Redesigning a Minibinder for a DUF2267 Protein

The target was a DUF2267 domain-containing protein from Sphingomonadaceae: MTTGSRHIDHAVHQARLWLGDLDAELGDVDQAHTYALLRAVLHVLRDRLPPAEAIQFGGQLPNLIRGIYYEGWSFQSHPTRLHSMIEFVEAVMAAIAPTKLRHPRRAVEAALAVVGRHVSSGEIEDIRSCLPEDIRASWPQATSSTRTSS

The starting binder had 93 residues: MSDQEERVRRARQRAEQALRRHEEEQARLQREAEENPDDPAVLQRVARELVDAAYEALVPLGELVVASGQPGDPGADFIREAARNMERRRRSQ

Predicted structure:
């Protein structure tokens, strides 16, 4: 999209890069739900992180992605209780309802990989250190993806 | 300059101003949270203001997309969907 504003065009371009990468990761199975999936994954992650870390992570996101990340936040002083990737996927499925994913775990893993690809490795490691081991193990380190996407 | 071109120009100015204010507010709120990481009352207020700032930025962007008449652009679709979601949530509260 070209709006005649470099600032706005840049913000739009960054959102397109994130959505395009996720679309490619989903292939022809769940790609009709790319925006809704990314929104739900970001919201579940936001609600699972300790509050100060959730705010800090939002600062690392491009403008439009950050807006979606903060949208609708009903702040809680304690993180939601998620201890496993199974529970994380269930929370995403609840947040994306009534949309139904054909391969929910693969879709969630794809969205996390896209997040890790577009956020600095230092910030991703900070976020991963706040998560239970099962979720960390299912969220691949983004080092190689960061090198290829820049 | 046509009436259509003038509407787009004004919508662009509003969207640019909203994005600049959002970035300034984001930076201020980030620092406040970083300085008070264990204060629940501060973090709660910061989070609420971040939500408000996100809404204030997305609405003018949505208006610009509509005024620009660029259907089918994935970036434009993203902005329209985000703005509709935030407007829907606001009406239901």

The site was a largely helical surface. Binder helix 1 ran from the target's N-terminal segment past its Asn63 and Arg66, making many hydrogen bonds. Helix 2 laid mostly nonpolar side chains against target Ile55, Tyr70 and Phe75, and helix 3 covered target Tyr35, Leu64 and Ile68.

All structures and outcomes here were computed, not measured. Each mutant was compared with its parent, the best design up to that point. Target residues are labelled as such; all others are the binder's.

1. When serine in place of Leu19, leucine in place of Gln44 and phenylalanine in place of Leu50 were introduced, the predicted complex was far weaker. Leu19 had rested against target His7, Ile8 and Asn63, which a small polar serine would probably cover poorly. The mutant could not be placed reliably on the target, however, so its contacts were unknown.

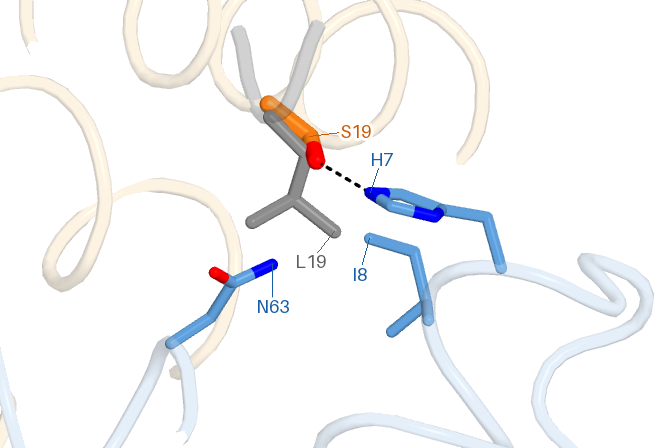
Serine (orange) in place of Leu19 (gray), with target His7, Ile8 and Asn63 (blue). Throughout, dashed lines are the polar contacts of just the one model drawn; the text counts only contacts that most of the models share.

2. The mutant with histidine in place of Leu50 and valine in place of Gln70 looked, frankly, like a wash in the predictions. His50 kept target Tyr70 but left target Ile55, and Val70 gave up glutamine's hold on the target's N-terminus. Helix 1 also lost hydrogen bonds to target Arg66 and Tyr70, which suggested that these were dispensable. The parent was retained.

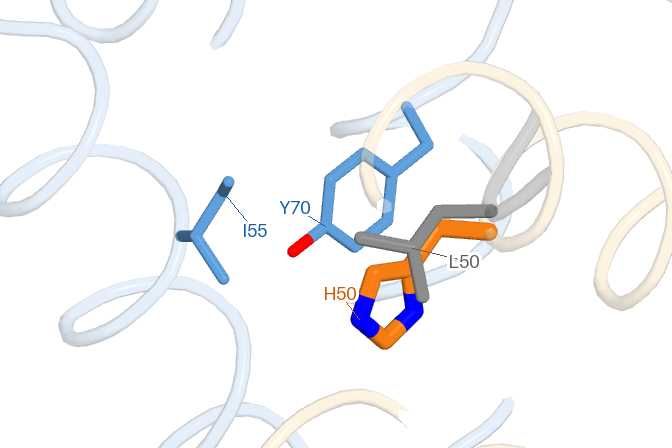
Histidine in place of Leu50, with target Ile55 and Tyr70.

3. Per the model, tryptophan in place of both Gln44 and Leu50, with tyrosine in place of Ala54, probably lowered affinity. All three rings reached additional target residues, but Trp50 left target Ile55, and Gln30 lost its hydrogen bond to that residue's backbone. The added bulk may have disturbed the fit of helix 1.

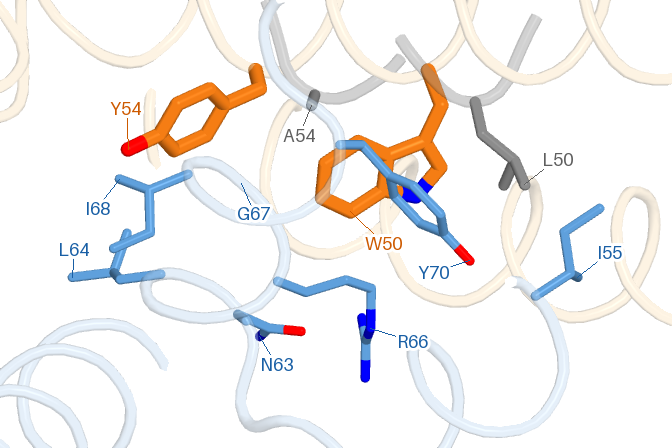
Tryptophan in place of Leu50 and tyrosine in place of Ala54, with target Ile55, Leu64, Gly67 and Tyr70.

4. Relative to the parent, phenylalanine in place of Leu50, alanine in place of Val51 and serine in place of Arg89 made a poorer predicted binder. Positions 50 and 51 kept their partners, but short Ser89 lost arginine's hydrogen bond to the backbone of target Gly72. Gln26 and Gln30 stopped bonding to target Tyr70, perhaps because the packing around its ring had shifted.

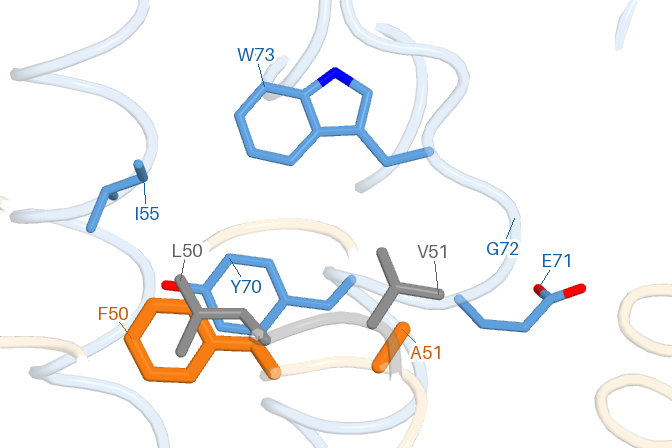
Phenylalanine in place of Leu50 and alanine in place of Val51, with target Ile55 and Tyr70.

5. In this binder, glutamine in place of Glu81 and serine in place of Asn85 did not appreciably alter predicted binding, and neither was kept. Gln81 lay against target Tyr35 as glutamate had. Position 85 moved its hydrogen bond from that tyrosine to target Glu71, apparently an even trade.

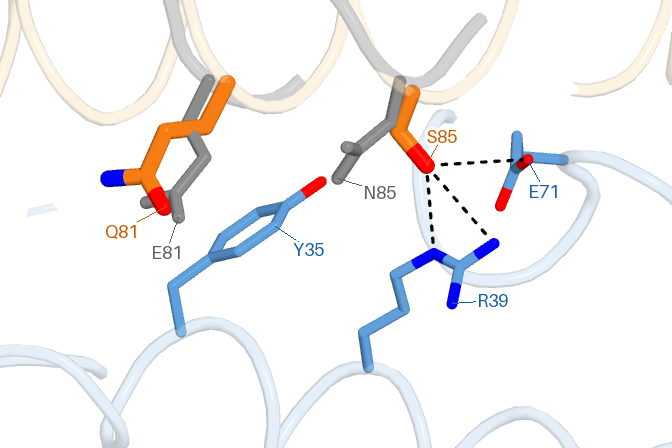
Serine in place of Asn85 and glutamine in place of Glu81, with target Tyr35, Arg39 and Glu71.

6. When valine in place of Leu19, phenylalanine in place of Leu50 and lysine in place of Arg89 were introduced, the modelled complex was much weaker. Phe50 kept leucine's partners, and Lys89 paired with target Glu71 but approached the like-charged target Arg39. Val19 reached only target Ile8, while Arg12 and Glu16 lost hydrogen bonds to target Thr3 and Ser5. Shortening residue 19 may have loosened this end of helix 1.

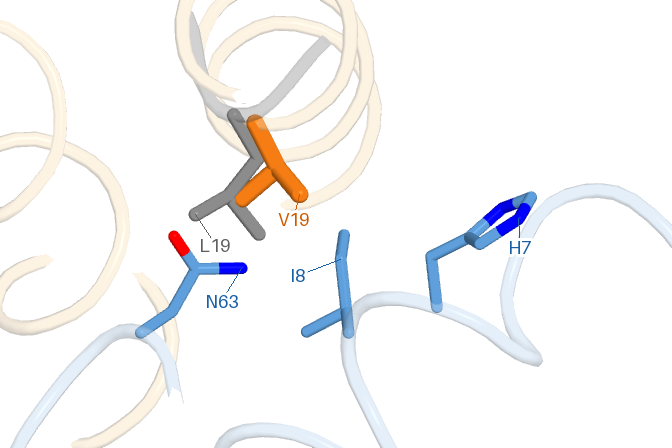
Valine in place of Leu19, with target His7, Ile8 and Asn63.

7. The mutant with threonine in place of Arg20 and histidine in place of Met86 looked level with the parent in the predictions and was set aside. Either side chain at position 20 only grazed target His7. His86 gave up methionine's contact with target Glu71, which seemed to matter little.

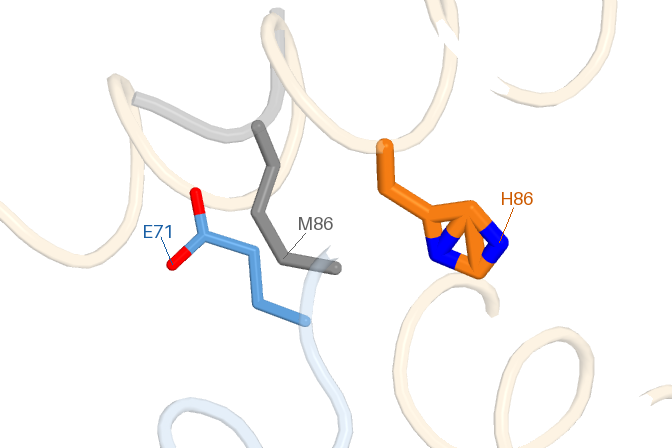
Histidine in place of Met86, with target Glu71.

8. According to the model, leucine in place of Gln44 and tyrosine in place of Val51 probably lowered affinity sharply. Leu44 still met target Phe75, but Tyr51 lay against target Glu71, whereas valine had touched target Tyr70. The ring may have been too large for valine's space, although the contacts hardly explained so great a loss.

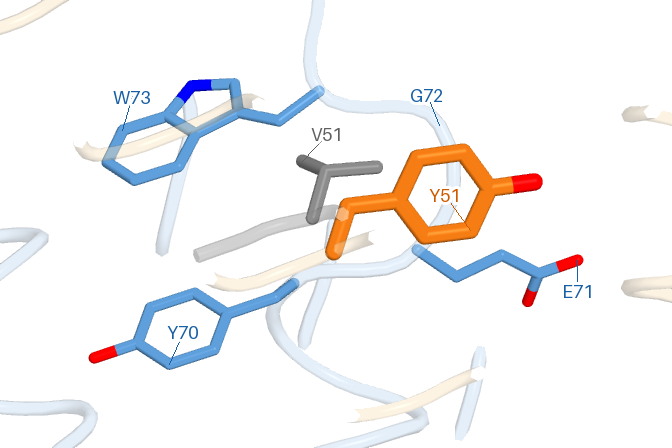
Tyrosine in place of Val51, with target Tyr70, Glu71, Gly72 and Trp73.

9. Relative to the parent, tryptophan in place of His22, lysine in place of Gln44 and aspartate in place of Asn85 made a better predicted binder. His22 had hydrogen-bonded to target Arg66; the broader indole spread over target Asn63, Arg66, Gly67 and Tyr70 and bonded to the asparagine's backbone. Asp85 kept the hydrogen bond to target Tyr35, and its negative charge added a salt bridge to target Arg39. Lys44 stayed on target Phe75. Both the wider packing and the charge pair plausibly helped, and this mutant became the parent.

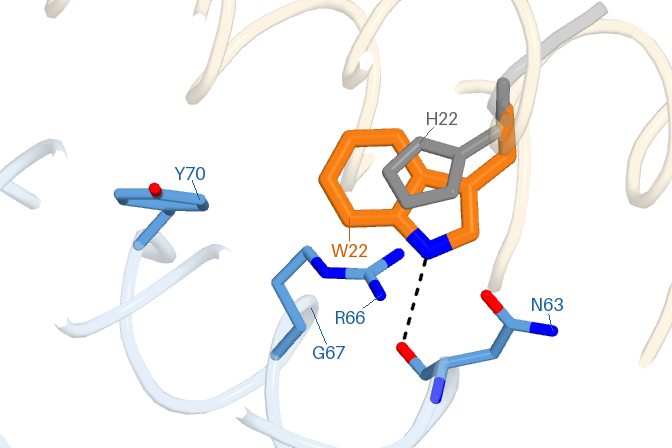
Tryptophan in place of His22, with target Asn63, Arg66, Gly67 and Tyr70.

10. In this binder, aspartate in place of Gln26, leucine in place of Gln30 and methionine in place of Asp73 left predicted binding about the same. Asp26 gained a salt bridge to target Arg66, while Met73 forfeited one to target Arg16. Leu30 stayed on target Ile55 without glutamine's side-chain hydrogen bonds. Gains and losses may have cancelled, and the parent stood.

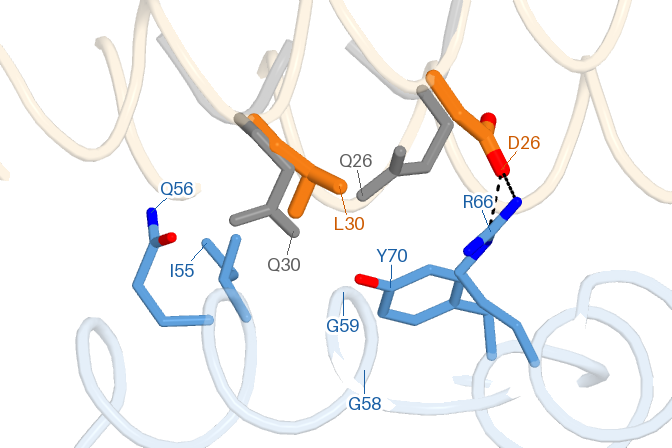
Leucine in place of Gln30 and aspartate in place of Gln26, with target Ile55, Gln56, Arg66 and Tyr70.

11. When valine in place of Glu23 and leucine in place of Gln30 were introduced, the computed complex was weaker. Glu23 had hydrogen-bonded to target His7 and Asn63, which a valine side chain cannot do. Leu30 again lost bonds to target Ile55 and Tyr70 while its backbone bonded to target Gln56. Its tolerance in mutant 10 cast suspicion on Val23, though other changes there could have masked a cost.

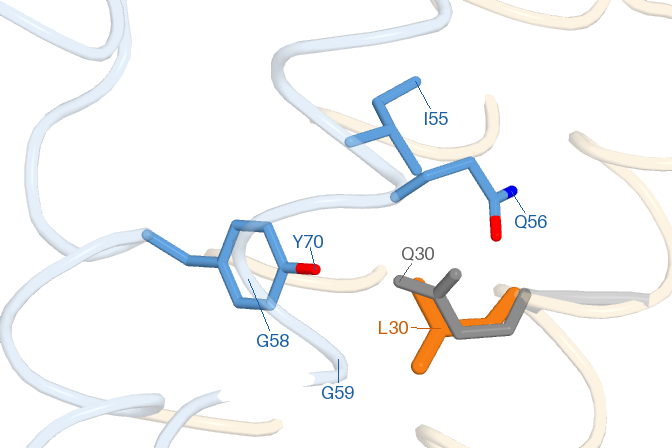
Leucine in place of Gln30, with target Ile55, Gln56 and Tyr70.

12. The mutant with leucine in place of Pro37, glutamine in place of Leu58 and lysine in place of Ala82 looked, frankly, like a long step backward in the predictions. Position 37 remained peripheral, and Gln58 only brushed target Gly67, where leucine had rested. Lys82 traded packing on target Tyr35 and Ile68 for a salt bridge to target Glu71, and helix 1 lost hydrogen bonds. Polar groups probably suited these packing positions poorly.

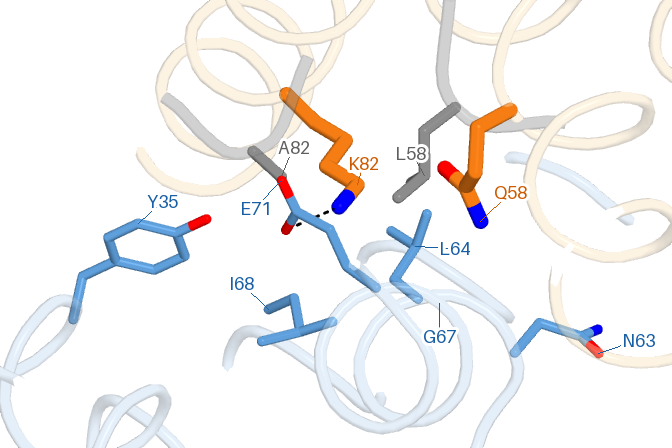
Lysine in place of Ala82 and glutamine in place of Leu58, with target Tyr35, Gly67, Ile68 and Glu71.

13. Per the model, tryptophan in place of Glu81 and histidine in place of Arg89 probably boosted affinity. Glutamate had touched only target Tyr35, whereas the indole also covered target Gln31 and Ala32. His89 settled on target Gly72, giving up a salt bridge to target Glu71 but removing a positive charge from beside target Arg39. Elsewhere, Glu23 paired with target Arg66 as Trp22 left it. Greater burial and less repulsion may both have contributed, and both changes were carried forward.

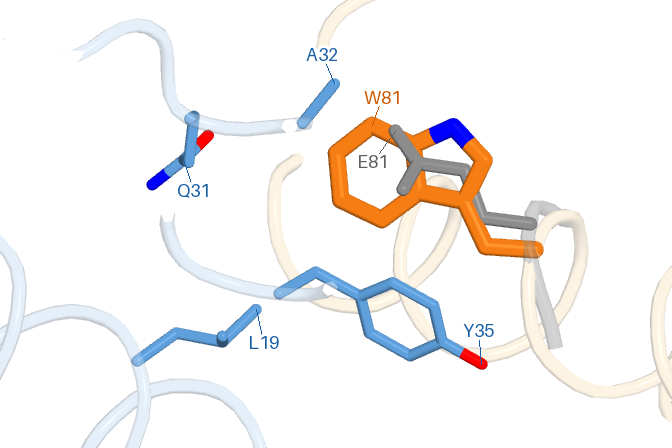
Tryptophan in place of Glu81, with target Leu19, Gln31, Ala32 and Tyr35.

14. Relative to the new parent, alanine in place of Arg12, asparagine in place of Gln26 and glutamate in place of Trp81 made a poorer predicted binder. Ala12 lost the hydrogen bond to the backbone of target Thr3, Asn26 fell short of target Tyr70, and Glu81 uncovered target Gln31 and Ala32. Any of these smaller side chains could have been responsible.

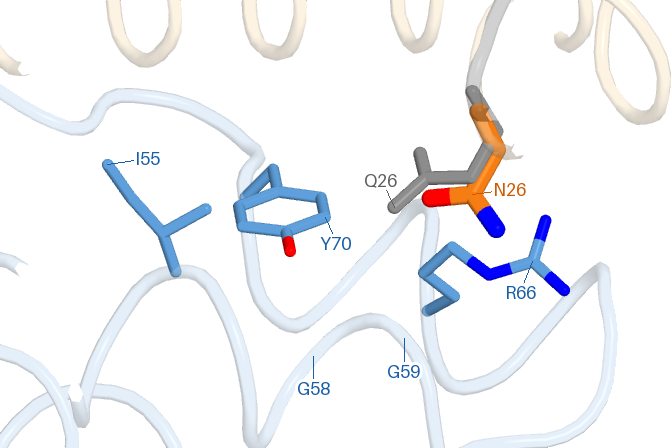
Asparagine in place of Gln26, with target Arg66 and Tyr70.

15. In this binder, tyrosine in place of Arg12 and leucine in place of Gln30 reduced predicted binding. Leu30 remained on target Ile55. Tyr12 lay against target Ser5 and Ile8 without arginine's bond to target Thr3, and Glu16 lost its bond to target Ser5. Packing seemed a poor substitute for hydrogen bonds to this loop, although Trp22 also shifted and Leu30 may have shared the cost.

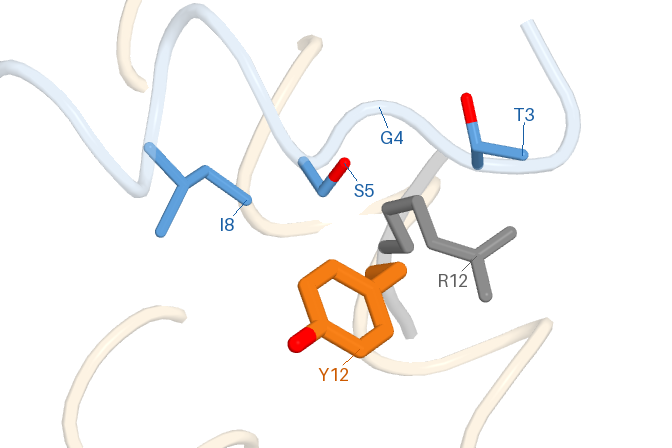
Tyrosine in place of Arg12, with target Thr3, Gly4, Ser5 and Ile8.

16. When asparagine in place of Ala33 and histidine in place of Pro40 were introduced, the predicted complex was about as tight as before. Asn33 kept target Ile55 and bonded to the backbone of target Ala52, and His40 reached target Ser77. Gln26 lost target Tyr70, possibly offsetting these gains at the rim. Neither change was kept.

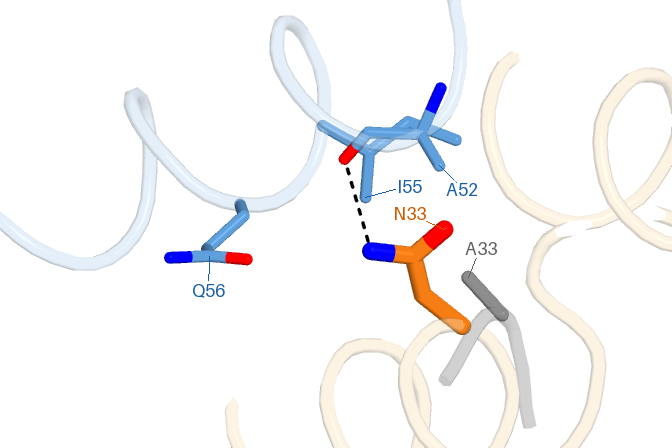
Asparagine in place of Ala33, with target Ala52, Ile55 and Gln56.

17. The mutant with asparagine in place of Pro37, isoleucine in place of Leu43 and arginine in place of Ala82 looked like a step backward in the predictions. Asn37 stayed marginal, while Ile43 gained target Pro51 but lost target Ile55 and Phe75. Arg82 bonded to target Tyr35 and Glu71 but lay near target Arg39. Lost nonpolar packing, crowding or repulsion may have outweighed the new bonds.

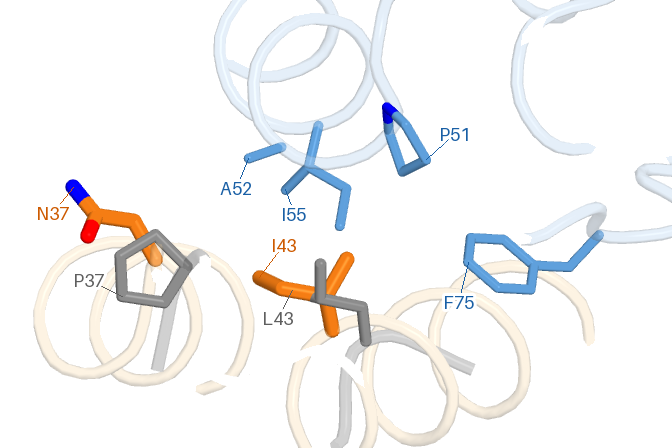
Isoleucine in place of Leu43 and asparagine in place of Pro37, with target Pro51, Ala52, Ile55 and Phe75.

18. Per the model, histidine in place of Pro40 and arginine in place of Lys44 probably did not alter affinity. Arg44 preserved lysine's charge and its contact with target Phe75, which His40, like proline, only skimmed. Asp73 lost its salt bridge to target Arg16 at no evident cost, and the parent was retained.

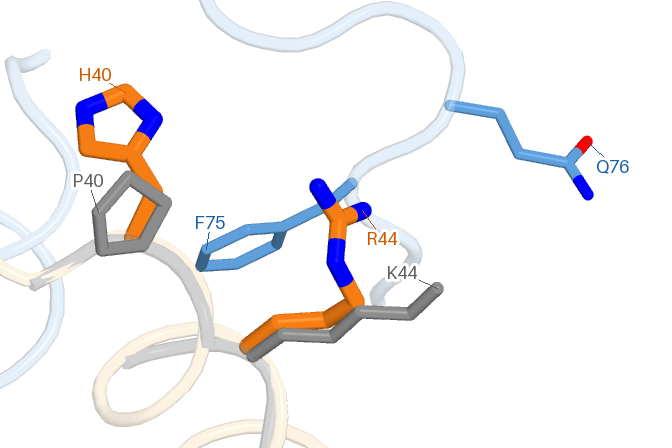
Arginine in place of Lys44 and histidine in place of Pro40, with target Phe75 and Gln76.

The best design was mutant 13, which carried Trp22, Lys44, Trp81, Asp85 and His89. Its interface was modelled with confidence, and it was predicted to bind far better than the starting design: MSDQEERVRRARQRAEQALRRWEEEQARLQREAEENPDDPAVLKRVARELVDAAYEALVPLGELVVASGQPGDPGADFIRWAARDMERHRRSQ

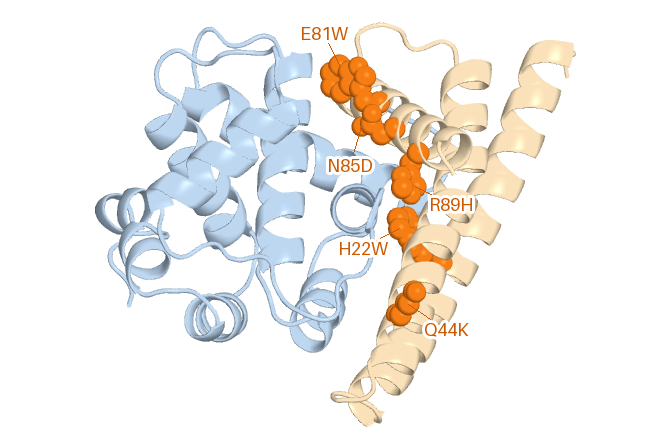
The final complex, with the target pale blue, the binder pale orange and the changed side chains as orange spheres.

For this target, the predictions favored a nonpolar core left as it began: Leu19 on target His7 and Ile8; Leu43, Leu50 and Val51 across target Ile55, Tyr70 and Phe75; and Phe78, never varied, among target Tyr35, Leu64, Ile65 and Ile68. Around it they favored hydrogen-bonding side chains at positions 12, 16, 23 and 26, tryptophans at 22 and 81 over target Gly67 and Tyr35 respectively, an acid at 85 facing target Arg39, and histidine at 89. Positions 40, 70, 73 and 86 appeared more forgiving.

The predictions disfavored designs that shortened Leu19, put phenylalanine or tryptophan at 50 or tyrosine at 51, placed a long basic side chain at 82, or removed the hydrogen bonds of Arg12 or Glu23. Because every mutant combined changes, each of these preferences remained an inference.